Single changes to a nanobody against a peptidase S26 protein

The target is a peptidase S26 domain-containing protein from unclassified Candidatus Saccharibacteria.

Target sequence: MKIYRVTGESMEPTYSPGAILLGSGWVSSRPGRVAVLDSRACTRRTQSATGRNHIKRIRRIDQHGVWVEGDNAESSIDSRHVGYIGLEHIEAVIVKKIA

Starting nanobody, numbered sequentially rather than by an antibody scheme: QVQLQESGGGLVMTGGSLRLSCAVSGRTSSIIDIAWFRQAPGKEREFVSGMTWSTDSTYSADSVKDRFTISRDKTKNTVYLQMNSLKPEDTAVYYCAADTNRDDVTEINAGSYNYWGQGTQVTVSS

Predicted structure:
């Protein structure tokens, strides 16, 4: 289990900046679950990525990979912009909010 | 830039209490989260207690959550760690740390914090 702090607005209103979440690398990826993604998954600056993580909802998984979206479409750069991402980019699945 | 200065460390008996202070200055509006970490000799720095800057929501490591309380005085730009029921295993250098990175989500560990104070020694004796 890892502890995560939400700092962005991409998952509002589900998670606001300041939320404290528990994530697991051993919980399976499924539609409806919220995932923590590595820095390469949804960034337009792939050659200059800083190693920072993203948080998005899994919308579907199929032969093309994982389609992820932030719950706050206006503040989220996600599969709507970059397409499907590989499963290897999923670092953890959020299991609960603890604060 | 953010500057952090810890104070309030010292020698205290088992079962005693101590309050640490972290004076925060500089571009304090850039702070996302502030936390206390500690490092015992030969160990890695470990998370103790943290606070979300915008909401004052707090969270603590399980090992201290019943004994340690993080708080903030906004008028003084000071963050506190109230440590009660101290044990010898609480002996460490305590650090105040700030995260100013505007990412989407951050794992809470020492590597996530980009500004650090110099540390204050806490020694709990039997």
């Amino acid at each position: 289990m890892k502890i995560y702090r939400v700092t962005g607005e991409s998952m509002e209103p589900t998670y606001s900046p300041g939320a404290i979440l528990l994530g697991s690398g051993w919980v399976s990826s499924r539609p409806g679950r919220v995932a923590v993604l590595d820095s390469r998954a949804c960034t337009r600056r792939t050659q200059s990525a800083t190693g920072r993580n993203h948080i998005k909802r899994i919308r579907r998984i199929d032969q093309h990979g994982v389609w992820v979206e932030g719950d706050n479409a206006e503040s989220s750069i996600d599969s709507r912009h970059v397409g499907y991402i590989g499963l290897e980019h999923i670092e953890a699945v959020i299991v609960k909010k603890i604060a | 830039q953010v500057q952090l200065q810890e104070s309030g460390g010292g020698l205290v008996m088992t079962g005693g209490s101590l309050r640490l202070s972290c004076a925060v200055s500089g571009r304090t509006s850039s702070i996302i989260d502030i936390a206390w970490f500690r490092q015992a000799p030969g160990k890695e720095r470990e998370f103790v207690s943290g606070m979300t800057w915008s909401t004052d929501s707090t969270y603590s490591a399980d090992s201290v959550k019943d004994r340690f309380t993080i708080s903030r005085d906004k008028t003084k730009n000071t963050v506190y760690l109230q440590m009660n029921s101290l044990k010898p295993e609480d002996t460490a250098v305590y650090y105040c740390a700030a995260d100013t990175n505007r990412d989407d989500v951050t794992e809470i560990n020492a590597g996530s914090y980009n500004y650090w104070g110099q540390g204050t020694q806490v020694t709990v004796s039997s």

All binding outcomes here are computed from predicted structures, and nothing is measured.

Q: The binder's E107, in CDR3, lies against target K2 and Y4, close to the like charge of target E91. What does E107V do?

A: Predicted binding is reduced. Valine keeps both contacts and removes the charge near E91. Elsewhere, binder T52 gains a hydrogen bond to target R5, while binder D99 loses its salt bridge to it. Glutamate's attraction to K2 may outweigh any repulsion from E91.

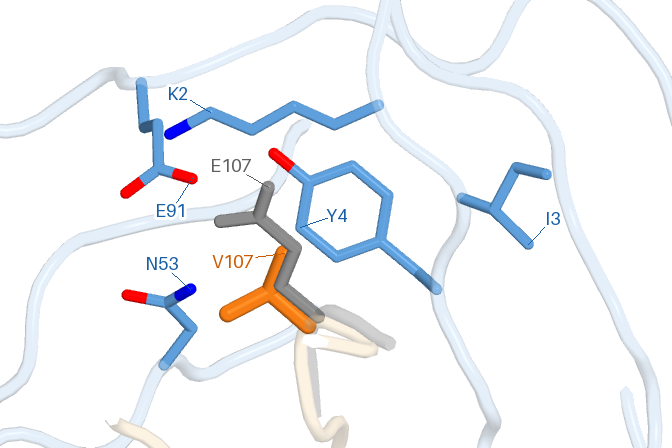
E107V with target K2, Y4 and E91, showing the old side chain in gray, the new one in orange and target residues in blue. Only one of the repeated predictions is pictured each time, with dashes for its possible hydrogen bonds; a bond that most other predictions lack is treated as absent in the text.

Q: In CDR2, binder Y59 rests on target I20. How does Y59R fare?

A: It comes out far behind in the prediction, and the binder cannot be placed reliably. An aromatic ring probably suits the nonpolar I20 better than a flexible, charged side chain does.

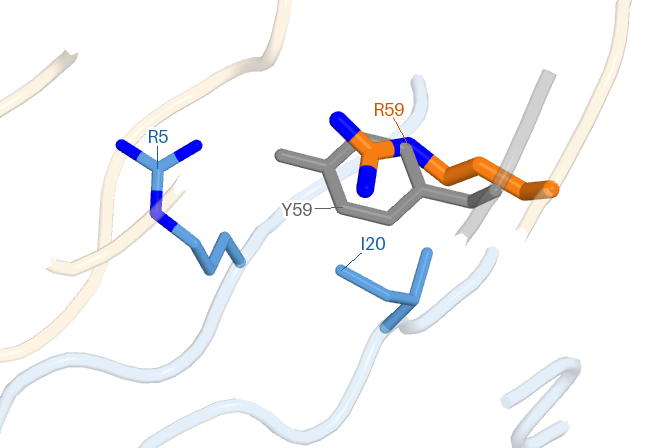
Y59R with target R5 and I20.

Q: Binder E107 still sits beside target K2 and Y4. What about E107I?

A: This change is expected to hurt. Isoleucine touches the same residues, so the contacts do not explain the drop. As with valine, nonpolar bulk seems a poor substitute for an acid near lysine.

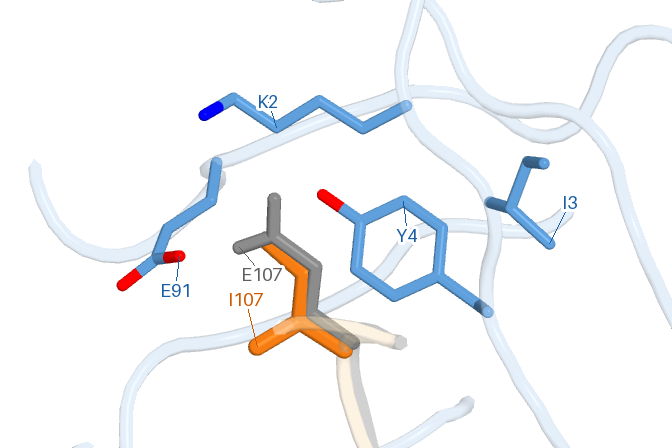
E107I beside target K2, Y4 and E91.

Q: Binder D104, in CDR3, hydrogen bonds with target T7, G8, S10 and the I55 backbone, leans on H54 and forms a salt bridge with K56. What follows from D104S?

A: Predicted affinity is much lower, leaving the starting design as the running best. Serine keeps the backbone pairing with T7 and G8 and bonds to the backbone of target N53, but loses S10, H54, I55 and K56. That network probably needs aspartate's charge and reach.

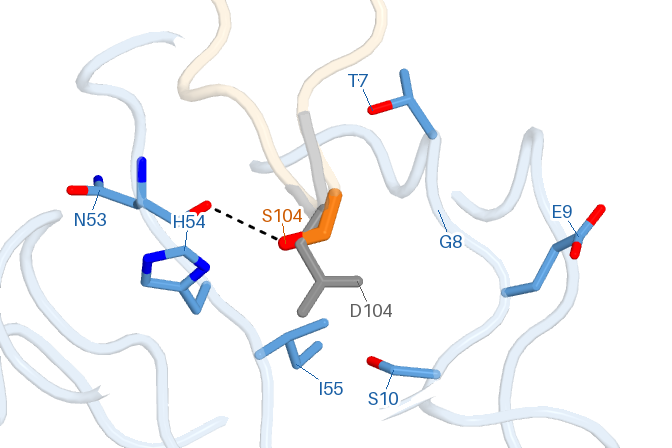
D104S among target T7, G8, S10, N53, H54 and I55.

Q: Binder T52, in CDR2, touches target G18. What is the effect of T52I?

A: Predicted binding is improved, and the change enters the running best. Isoleucine reaches target R5 and I20 as well as G18, and nearby packing shifts, with binder framework residue F47 now meeting target I3. Trading a hydroxyl for hydrocarbon likely suits this largely nonpolar patch.

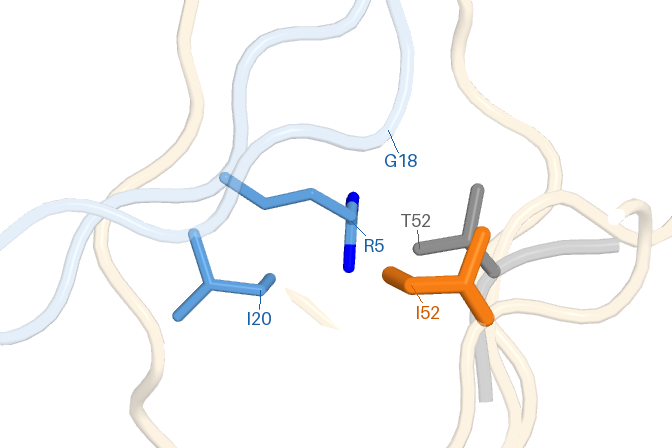
T52I with target R5, G18 and I20.

Q: Binder S112, in CDR3, only grazes target R52. How does S112W compare?

A: It is computed to be strongly unfavorable. No dependable bound arrangement emerges, so there are no contacts to interpret. The large indole ring may simply not fit.

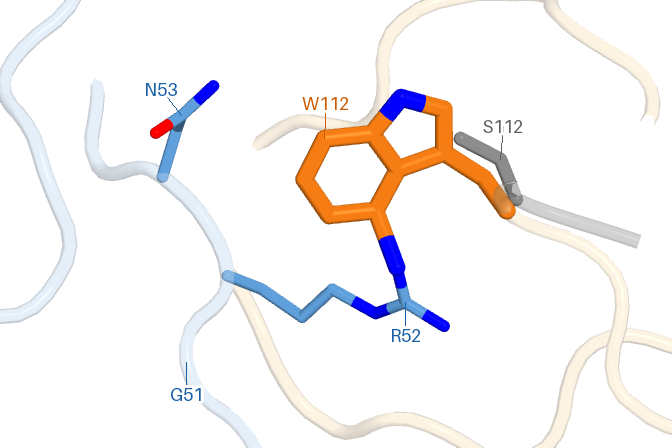
S112W near target G51, R52 and N53.

Q: The binder's I52 contacts target R5, G18 and I20. What happens when I52V shortens it?

A: The design comes out ahead in the prediction and becomes the running best. Valine keeps G18 and I20 but no longer touches R5. It may cover the nonpolar patch without crowding the arginine.

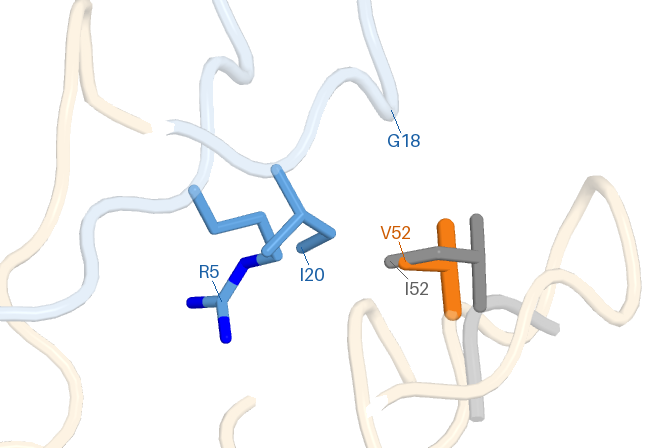
I52V with target R5, G18 and I20.

Q: In CDR1, binder D33 lies against target R5 and forms a salt bridge with it. What does D33N do?

A: Predicted binding is sharply reduced. Asparagine still touches R5, but the salt bridge is gone, and binder D99 and T106 lose their packing against that arginine. Since the two side chains are similar in shape, charge is probably what matters.

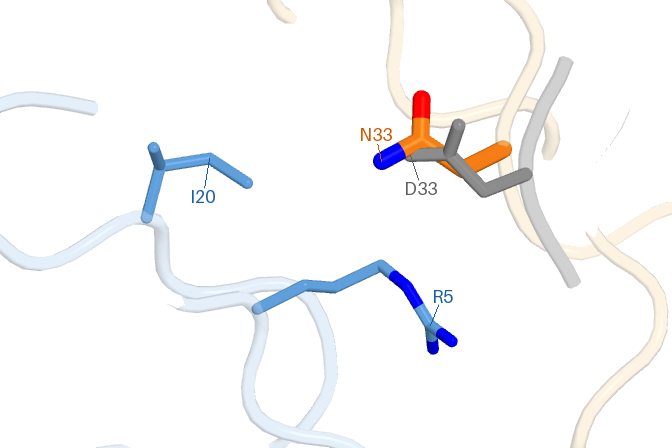
D33N beside target R5 and I20.

Q: Binder D103, in CDR3, pairs its backbone with target G8, while its side chain meets target R52 in a salt bridge. How does D103G turn out?

A: Predicted affinity is higher, and the change is carried forward. Glycine keeps only the G8 bond, but R52 gains a salt bridge with binder D99 and hydrogen bonds with binder T106 and the S112 backbone. Removing the side chain seems to let R52 settle among other partners.

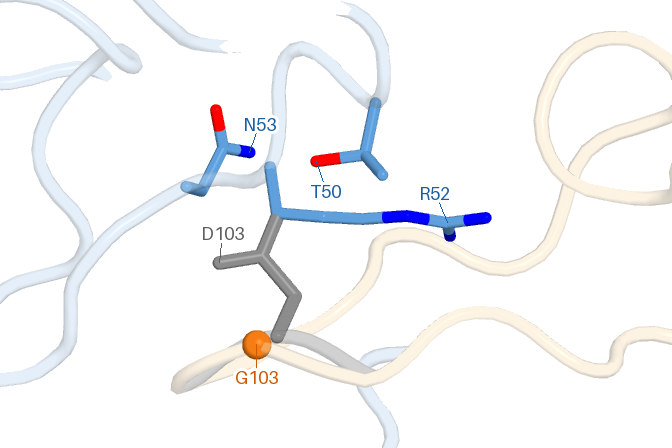
D103G with target T50, R52 and N53.

Q: Binder D99, in CDR3, now rests against target R5 and forms salt bridges with both R5 and R52. What comes of D99S?

A: It is expected to hurt badly. Serine makes no lasting contact with the target, probably lacking the charge needed to hold the arginines.

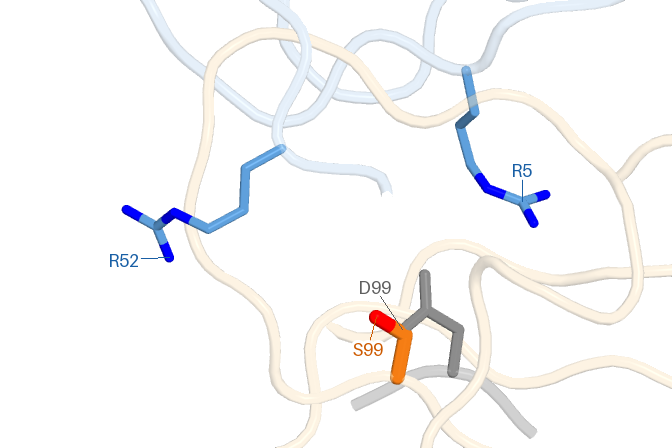
D99S with target R5 and R52.

Q: Binder S112 now has a backbone hydrogen bond to target R52. What does S112D bring?

A: The design falls far behind in the prediction. Aspartate keeps that bond and adds a salt bridge to R52, but binder E107 loses its salt bridge with target K2, and binder Y113 its hydrogen bond to target R5. The new pairing may cost more elsewhere in CDR3 than it gains locally.

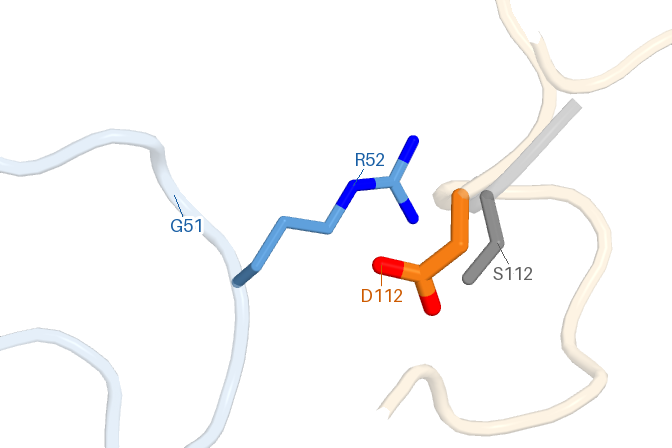
S112D beside target G51 and R52.

Q: Binder V52 covers target G18 and I20. How does V52Y fare?

A: The change is computed to be unfavorable. Tyrosine spreads across target R5, T7, P17 and G18 but leaves I20, and binder F47 parts from target I3. Taken with threonine and isoleucine, this suggests that a compact fit against I20 matters more than a broad reach.

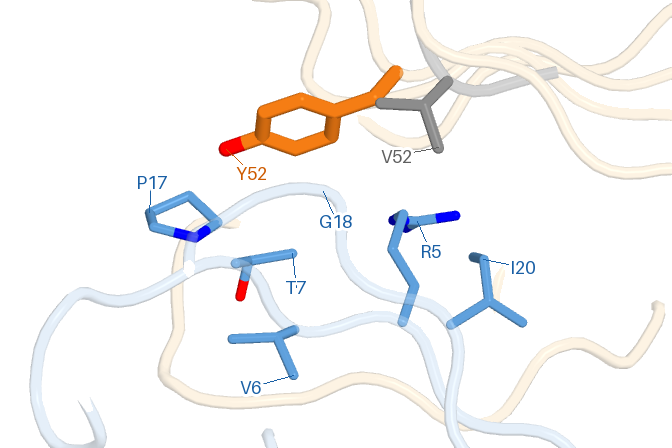
V52Y among target R5, T7, P17, G18 and I20.

Q: In CDR2, binder S57 just brushes target A99. What is the effect of S57I?

A: Predicted binding is essentially unchanged, so the running best keeps serine. Isoleucine does settle against A99, but this contact at the end of the target chain apparently adds little.

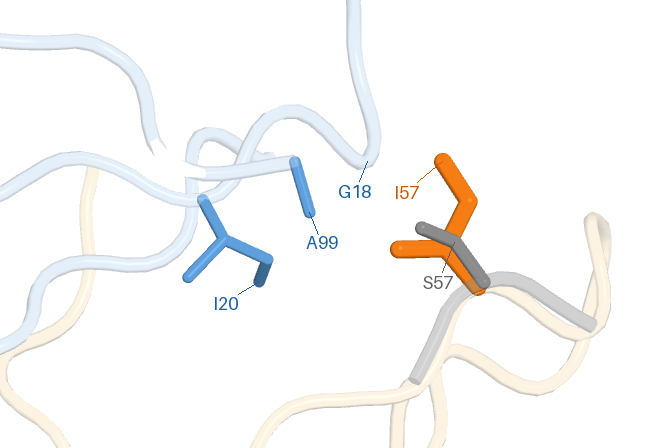
S57I with target G18, I20 and A99.

Q: Binder D99 still bridges target R5 and R52. What happens with D99V?

A: Predicted affinity is far lower. Valine hardly reaches R5, and R52 loses contacts with binder N101, T106 and S112, though it gains a backbone hydrogen bond with binder R102. A nonpolar side chain presumably cannot keep the arginines in place.

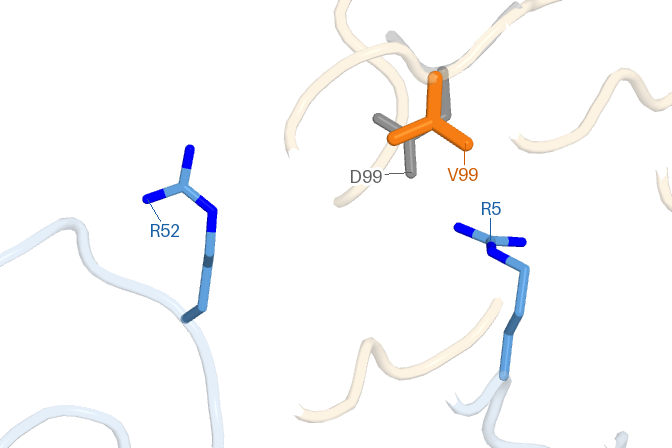
D99V near target R5 and R52.

Q: Binder V105, in CDR3, nestles among target Y4, V6, N53, H54 and I55 and pairs its backbone with N53. What does V105H do?

A: It is computed to be highly unfavorable, and the binder's position on the target becomes uncertain. Histidine is probably too large and polar for this pocket.

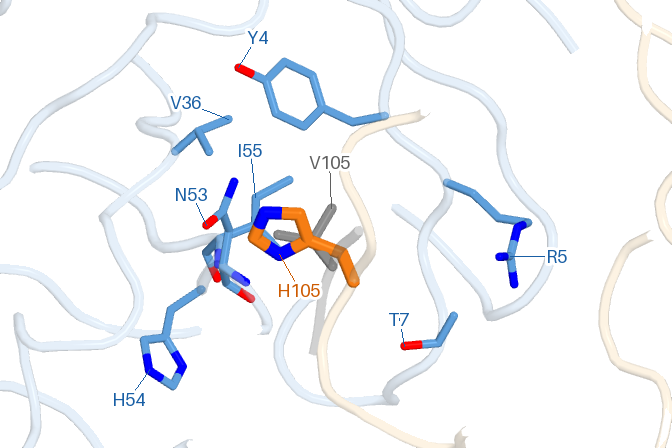
V105H among target Y4, N53, H54 and I55.

Q: In this step, D99N puts an amide in place of the binder acid that pairs with target R5 and R52. How does it compare?

A: Predicted binding is greatly reduced. Asparagine holds no stable target contact, and binder F47 and V52 lose their packing too. Together with serine and valine, this points to a need for negative charge that similar shape cannot meet.

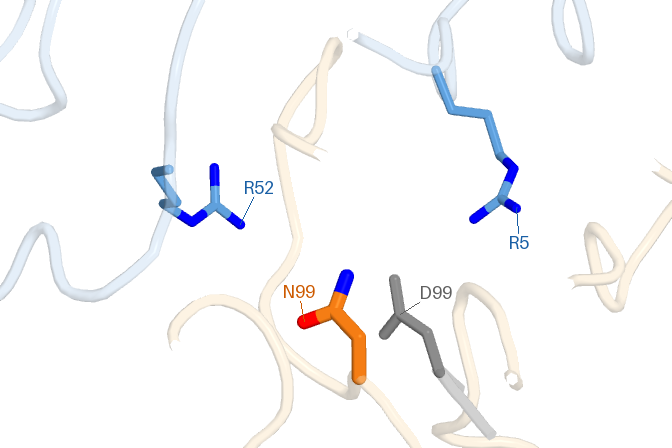
D99N with target R5 and R52.

The overall best design carries T52V, reached by way of isoleucine, and D103G. It comes out far ahead of the start in the prediction, and its interface is modelled with confidence.

Final sequence: QVQLQESGGGLVMTGGSLRLSCAVSGRTSSIIDIAWFRQAPGKEREFVSGMVWSTDSTYSADSVKDRFTISRDKTKNTVYLQMNSLKPEDTAVYYCAADTNRGDVTEINAGSYNYWGQGTQVTVSS

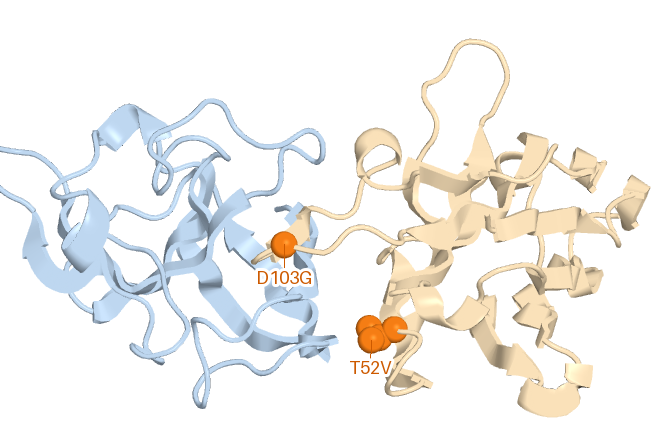
The whole final complex, with the target in pale blue, the binder in pale orange and the changes T52V and D103G marked by orange spheres.

The predictions favor a binder whose CDR3, from position 103 to 108, pairs its backbone with target I3, R5, T7 and G8, backed by acids that meet the target's positive charges. Binder D33 and D99 hold target R5, D99 also holds R52, and D104 reaches K56 within a network of hydrogen bonds. Beside target K2, glutamate is preferred to valine or isoleucine at binder position 107. The favored nonpolar contacts are binder V105 in the pocket by target Y4 and I55, and binder V52 and Y59 against target I20. Near target R52, small residues do best among those tried, with glycine at binder position 103 and serine at 112.

The changes to avoid, by these predictions, are neutralizing the acids at binder positions 33, 99, 104 and 107, putting rings at 52, 105 or 112, and placing arginine at 59. A salt bridge alone does not assure a gain: aspartate at 103 or 112 pairs with target R52, yet the smaller neutral residue has the higher predicted affinity.